A leucine on a helix of the target, a polyketide cyclase from Streptosporangiaceae, lies at the heart of the site addressed here. A methionine and other leucines extend it into a hydrophobic patch bordered by arginines, with strands and a short loop alongside.

Target sequence: MRTSTTIAAPASTIWAALLDIERWPDWTGTVTAAAWLDAGPTRTGRRARLTQPRLGTAEWEITEHDPERSFSWARRSAGVVTVGGHVLSPSPGGGTTLTLSIDHSGPLAGMVRLLTDRLTRRYIDTEARGLKAHCER

The starting design is a helical minibinder of 67 residues: MSEELEEFVKYLSSGKALKNWKKDPKAREEIRKFYRKLVKDIYDDGLSEEEIEEEIAAFFRFLESLS

The predicted pose of the binder on its target:
Amino acid sequence: MRTSTTIAAPASTIWAALLDIERWPDWTGTVTAAAWLDAGPTRTGRRARLTQPRLGTAEWEITEHDPERSFSWARRSAGVVTVGGHVLSPSPGGGTTLTLSIDHSGPLAGMVRLLTDRLTRRYIDTEARGLKAHCER
Amino acid sequence: MSEELEEFVKYLSSGKALKNWKKDPKAREEIRKFYRKLVKDIYDDGLSEEEIEEEIAAFFRFLESLS
Repeated sequence: MRTSTTIAAPASTIWAALLDIERWPDWTGTVTAAAWLDAGPTRTGRRARLTQPRLGTAEWEITEHDPERSFSWARRSAGVVTVGGHVLSPSPGGGTTLTLSIDHSGPLAGMVRLLTDRLTRRYIDTEARGLKAHCER
Repeated sequence: MSEELEEFVKYLSSGKALKNWKKDPKAREEIRKFYRKLVKDIYDDGLSEEEIEEEIAAFFRFLESLS
């Protein structure tokens, strides 16, 4: 599952907002609280705690990081791994294309997708719009 | 709600539930009741009874696909 939007801002501006996860509640209602659990720069293995309406609190661990271009993080539970992707790419007409993605894998991924699909679609669409509005103000 | 989802995932991952539900009406009904509760909790009772039944039916089709 993924959504894309074009943002009239440089990739560096959008990237700074993405990594400042404690401020995510300021521009999206899909996150009520977020904090990095590990000090230091963002890198593979850095952990975050996120609290989201209906989904509760979960720990996410960075699994892929390419500064100002992309990062992914994973939430792990028995039978399911959920990966959240964040990609910035140049837009042909100027600005930056943001792509957000959510993917489930494991034996019970199909069940988690069925159960949460409507909520997850609403969340990533809201996050994309919120970040766009935030960076274009 | 995430604790209940974790419990359900552990229950299904045990393997016994997935093997028994076709043969045992009580096992099937237990799975149905648990899943129904999860659907209602996730959507904060924002789904109609018809929509809930559609979610449950889709879940049992998913279970069939696991062979």

Binder helix 3 gathers around that leucine, target L115. Helix 4 meets target M111, L114 and R118, while helix 1 reaches from target M111 to S77 and A78. All structures are predictions, and every effect on binding is estimated by scoring the modelled interface, with nothing measured. Each variant is made from, and compared with, the best design so far, called the parent. Mutated positions always belong to the binder.

## Variant 1: position 46

The mutation is G to E at position 46, a loop glycine with no consistent target contact. The modelled interface improves, and this variant becomes the parent. E46 forms a salt bridge with target R122, so the gain probably comes from giving this bordering arginine an acidic partner.

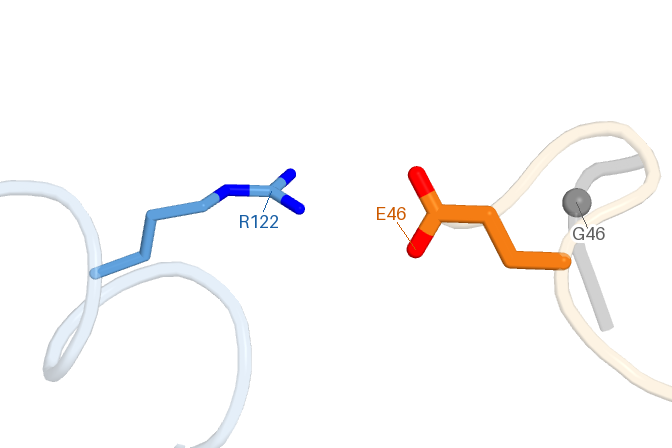
G to E at position 46 beside target R122, with the old side chain gray, the new one orange and target residues blue. Only one of the repeated predictions is pictured each time, with dashes for its possible hydrogen bonds; the text counts only contacts that most of the models share.

## Variant 2: position 2

S to N at position 2 changes a helix 1 residue whose backbone hydrogen-bonds to that of target L55. The mutation is predicted to be harmless but brings no gain, so the parent stays. N2 only grazes target L55 and G56, and binder E6 loses its hydrogen bond to target S77, suggesting that neither bond is decisive.

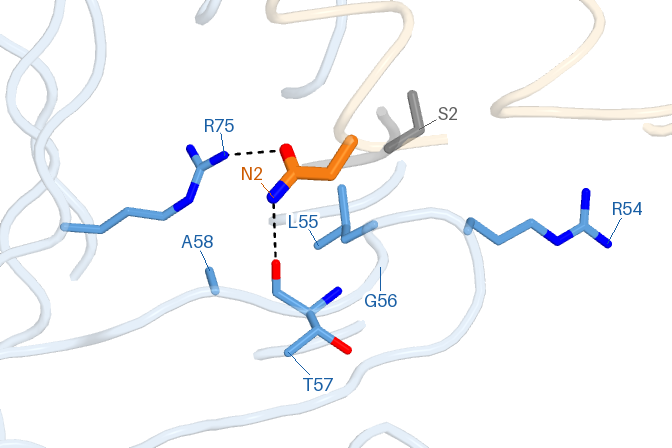
S to N at position 2, with target L55, G56, T57 and R75.

## Variant 3: positions 6, 9 and 42

This variant combines E to D at position 6, V to R at position 9 and I to H at position 42. In helix 1, E6 bonds with target R75 and S77, and V9 touches target A78; in helix 3, I42 contacts target L115 and R54. The modelled interface deteriorates sharply, and the binder can no longer be placed reliably. Polar groups replacing hydrophobic ones may be responsible, but no single mutation can be blamed.

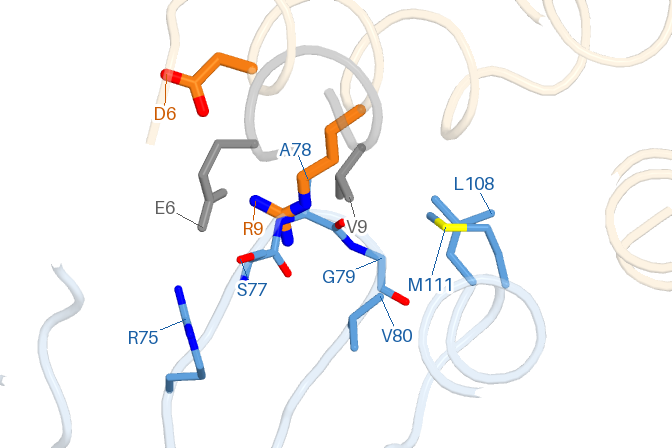
V to R at position 9 and E to D at position 6, overlaid on the parent's pose near target R75, S77, A78 and L108.

## Variant 4: position 62

F to S at position 62 removes a helix 4 ring that rests against target L108, G110, M111 and L114. The change is expected to hurt. Serine makes only glancing contact with target M111 and L114, and is probably too small and polar to cover this patch.

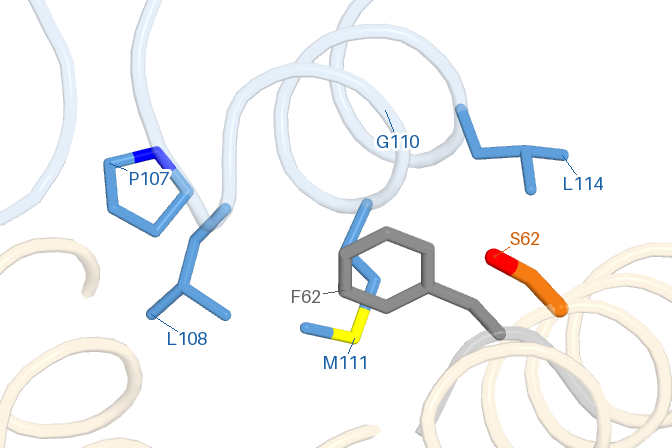
F to S at position 62, with target L108, G110, M111 and L114.

## Variant 5: positions 13, 42 and 44

The mutations are S to E at position 13, I to A at position 42 and D to N at position 44. S13 in helix 1 hydrogen-bonds to the backbone of target A78, I42 contacts target L115 and R54, and loop residue D44 brushes target R54. Together they are predicted to be very harmful. No dependable binding arrangement emerges. Lost hydrophobic bulk at 42 or a new charge at 13 could contribute, though their effects cannot be separated.

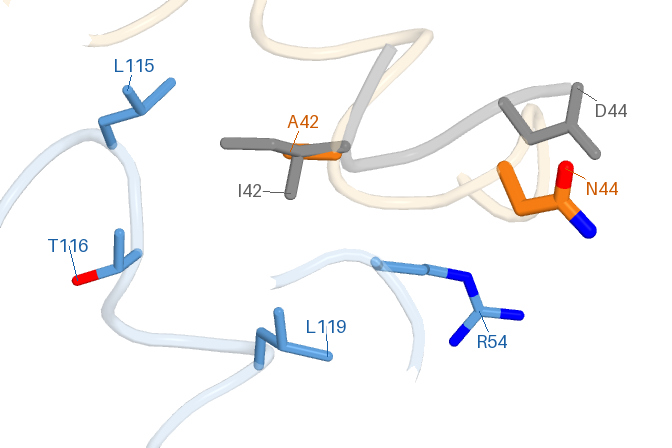
I to A at position 42 and D to N at position 44, with target R54, L115 and L119.

## Variant 6: position 38

L to W at position 38 enlarges a helix 3 side chain lying against target L115. This is predicted to diminish binding greatly. The model finds no convincing placement for the binder, perhaps because the indole cannot fit the space that leucine fills.

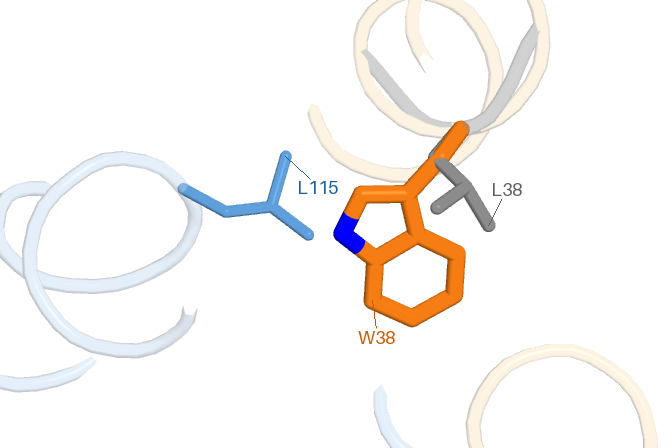
L to W at position 38, overlaid on the parent's pose beside target L115.

## Variant 7: position 62

F to N at position 62 replaces the ring covering target L108, G110, M111 and L114 with an amide. The variant is inferior by the score. N62 touches target G110 and hydrogen-bonds to the backbone of M111, which apparently does not repay the lost nonpolar contact.

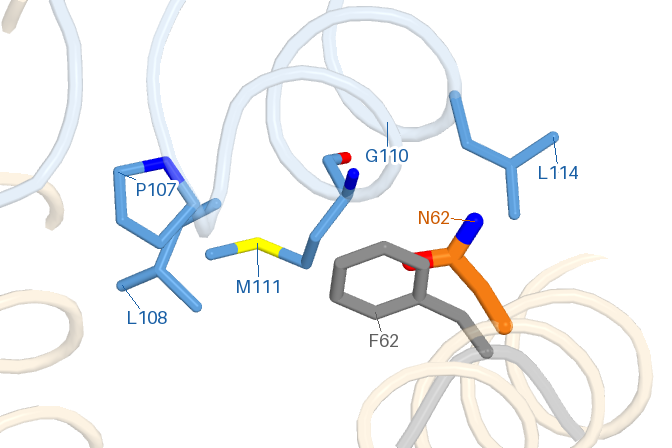
F to N at position 62, with target L108, G110, M111 and L114.

## Variant 8: position 35

Y to H at position 35 alters a helix 3 residue that spans target M111 and L115. The modelled interface deteriorates. H35 retains only the L115 contact, although binder F8, V9 and L12 now meet target M111. A smaller, more polar ring probably suits these hydrophobic surroundings less well.

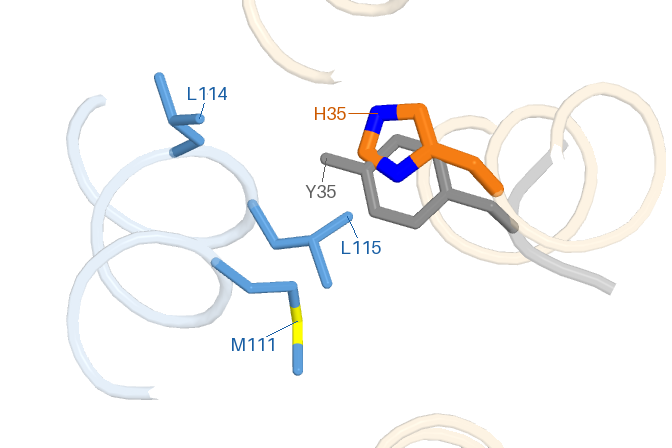
Y to H at position 35, with target M111, L114 and L115.

## Variant 9: position 62

F to Y at position 62 adds a hydroxyl to the ring over target L108, G110, M111 and L114. The score is essentially unchanged, and the parent is kept. Y62 still lies against target G110 and M111. Set beside serine and asparagine, this suggests that a large ring is what counts here.

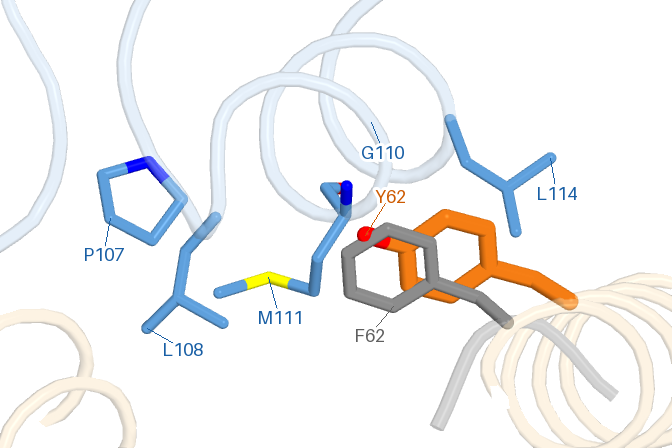
F to Y at position 62, with target L108, G110, M111 and L114.

## Variant 10: positions 2, 44 and 46

S to V at position 2 accompanies D to E at position 44 and E to R at position 46. The old residues respectively bond to the backbone of target L55, graze target R54 and pair with target R122. The combination is predicted to be harmful. V2 touches target L55 and E44 gains a salt bridge with target R54, but R46 brings positive charge close to target R122. That repulsion is a plausible cause, though it is not tested alone.

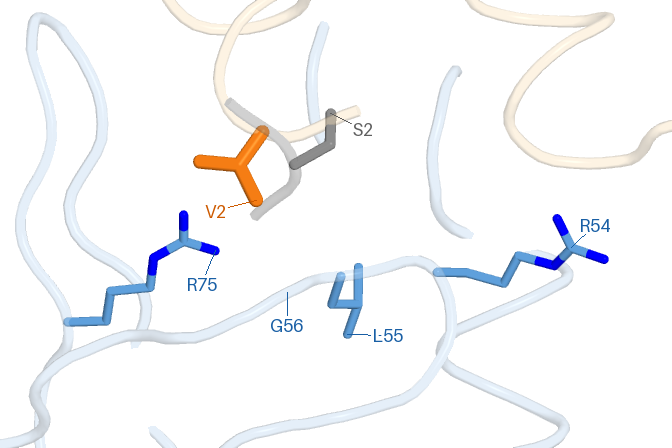
S to V at position 2, with target R54, L55, G56 and R75.

## Variant 11: positions 35, 42 and 55

This variant carries Y to F at position 35, I to V at position 42 and E to K at position 55. Y35 touches target M111 and L115, I42 contacts target L115 and R54, and E55 in helix 4 pairs with target R118. The set is predicted to boost binding, and all three mutations pass into the new parent.

F35 stays against target L115, and V42 meets both L115 and L119. K55 forms a salt bridge with target D117 and a hydrogen bond to the backbone of target L114. Binder Y43 also gains a bond to the backbone of target R118. Both closer seating and the new charge pair may contribute.

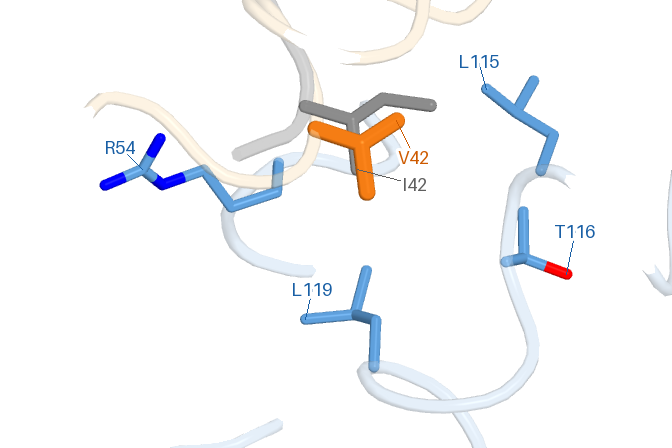
I to V at position 42, with target R54, L115, T116 and L119.

## Variant 12: position 51

E to Y at position 51 replaces a helix 4 glutamate that is salt-bridged to target R118. The variant is far inferior by the score. Tyrosine lies along that arginine and hydrogen-bonds to it, while binder L47 loses contact with it. A neutral partner seems a poor substitute for a charged one, perhaps especially now that binder E55 is gone.

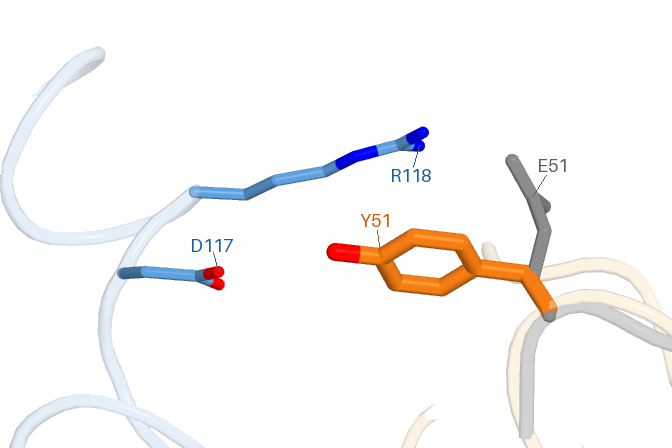
E to Y at position 51, with target D117 and R118.

## Variant 13: position 44

D to K at position 44 reverses a loop charge that, in this parent, pairs with target R54. The mutation is predicted to be harmless, and the parent stays. K44 still touches the arginine, which gains a salt bridge with binder E46 and hydrogen bonds with the backbone of binder V42 and Y43. These probably offset the lost pair.

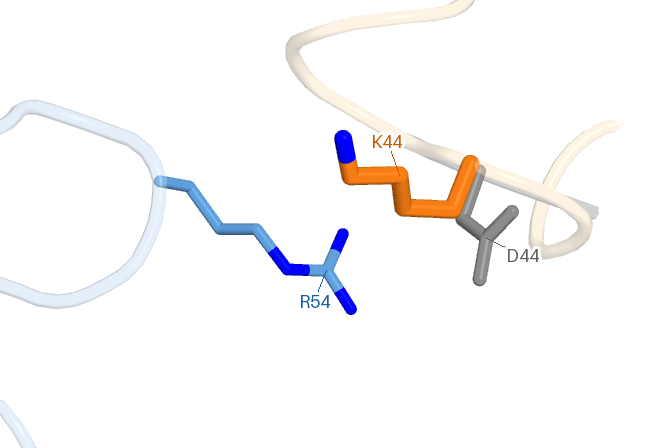
D to K at position 44, with target R54.

## Variant 14: position 59

F to L at position 59 shrinks a helix 4 residue resting on target M111. This is predicted to diminish binding. Leucine keeps that contact, but binder F35 loses touch with target L115, so the larger ring may help hold neighboring side chains in place.

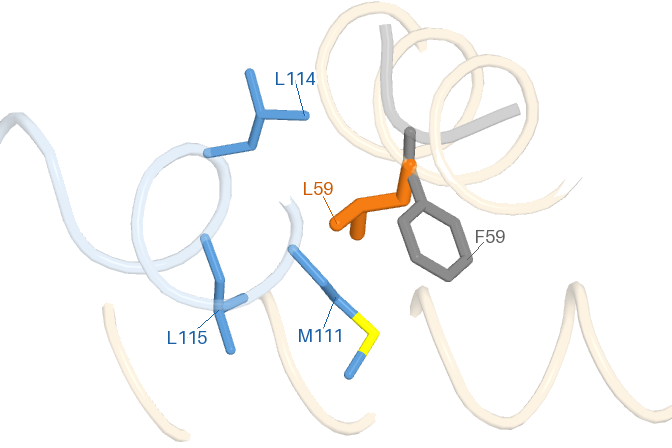
F to L at position 59, with target M111, L114 and L115.

## Variant 15: position 6

E to P at position 6 changes a helix 1 residue lying against target S77. The modelled interface deteriorates severely. P6 makes no lasting target contact, and because proline lacks a backbone amide hydrogen, it may also distort the helix.

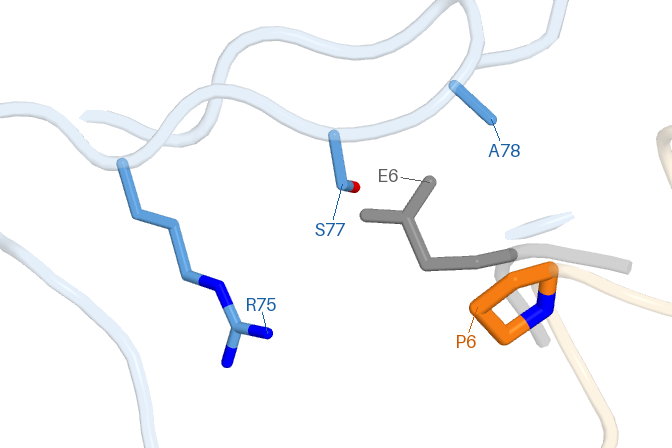
E to P at position 6, with target R75, S77 and A78.

## Variant 16: position 55

K to E at position 55 restores the starting residue in place of the lysine that bonds with target D117 and L114. The reversal is expected to hurt. E55 only skims target L114, L115 and R118, and binder Y43 loses its hydrogen bond to the backbone of target L119. This isolates a benefit of lysine in the current parent, probably from its polar bonds to the target helix.

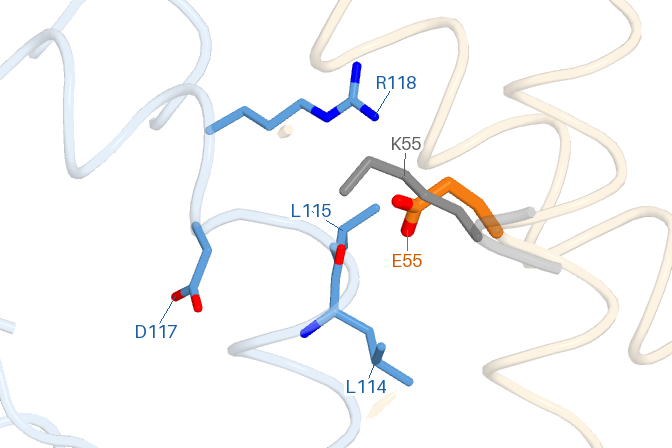
K to E at position 55, with target L114, L115, D117 and R118.

## Variant 17: position 38

L to Y at position 38 substitutes an aromatic ring for the leucine touching target L115. The mutation is predicted to be strongly harmful. Y38 keeps the contact and binder E46 gains a salt bridge with target R54, but binder V42 parts from target L119. As with tryptophan, excess bulk is the likely problem.

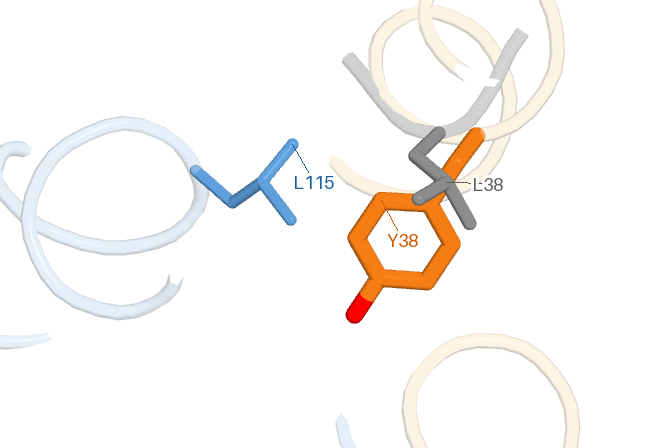
L to Y at position 38, with target L115.

## Variant 18: positions 6, 44 and 46

E to M at position 6 comes with D to I at position 44 and E to M at position 46. E6 touches target S77, while D44 and E46 pair with target R54 and R122. The result is much inferior by the score. The new side chains reach the same partners, and M46 also meets target L119, but the salt bridges vanish. Nonpolar contact apparently cannot replace these acids collectively, although each mutation's share is unknown.

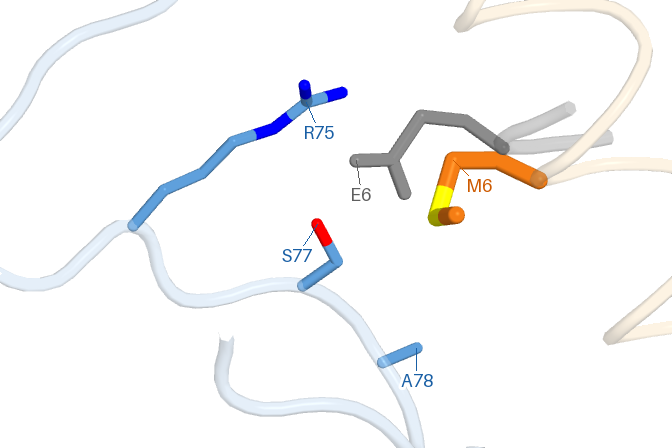
E to M at position 6, with target R75, S77 and A78.

## Variant 19: position 9

V to L at position 9 lengthens a helix 1 side chain that contacts target A78 and L108. The modelled interface improves, and the mutation is kept. L9 holds those contacts and extends to target V80, M111 and V112, probably filling a hydrophobic recess beyond the reach of valine. Binder S2 and E6 also gain hydrogen bonds, to the backbone of target T57 and to target S77 respectively.

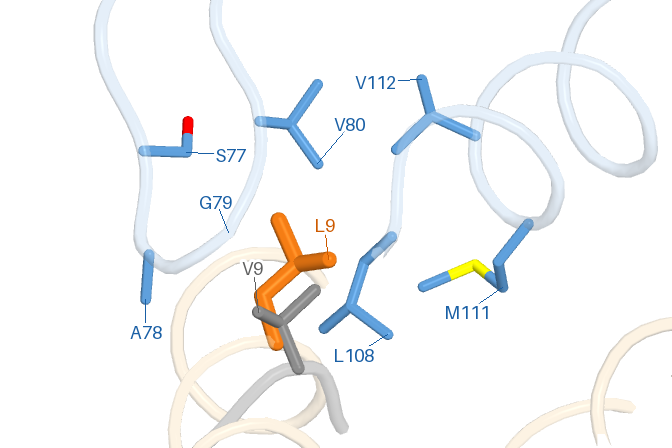
V to L at position 9, with target A78, V80, L108, M111 and V112.

## The final design and what the target favors

Variant 19 is the best design overall and is far superior to the start by the score. It carries V to L at position 9, Y to F at position 35, I to V at position 42, G to E at position 46 and E to K at position 55.

Final sequence: MSEELEEFLKYLSSGKALKNWKKDPKAREEIRKFFRKLVKDVYDDELSEEEIEEKIAAFFRFLESLS

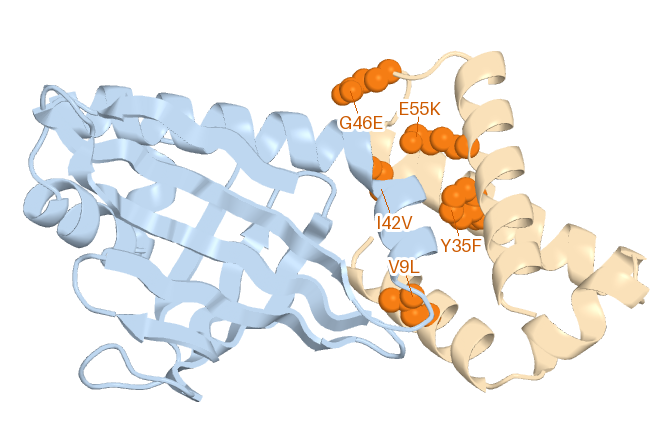
The final complex, with the target pale blue, the binder pale orange and side chains that differ from the start as orange spheres.

The predictions favor a closely fitted hydrophobic center. Around target L115, this means leucine at binder position 38, with phenylalanine at 35 and valine at 42 accepted, though neither is tested alone. Around target M111, it means leucine at 9, phenylalanine at 59 and phenylalanine or tyrosine at 62. Binder Y43 hydrogen-bonds to the backbone of the target helix, but is never varied.

At the rim, the predictions favor matched charges: binder E46 for target R122, binder E51 for target R118 and binder K55 for target D117. Positions 2 and 44 appear more forgiving. They disfavor large aromatics at 38, small polar residues at 62, histidine at 35, leucine at 59, proline at 6, and loss or reversal of those matched charges.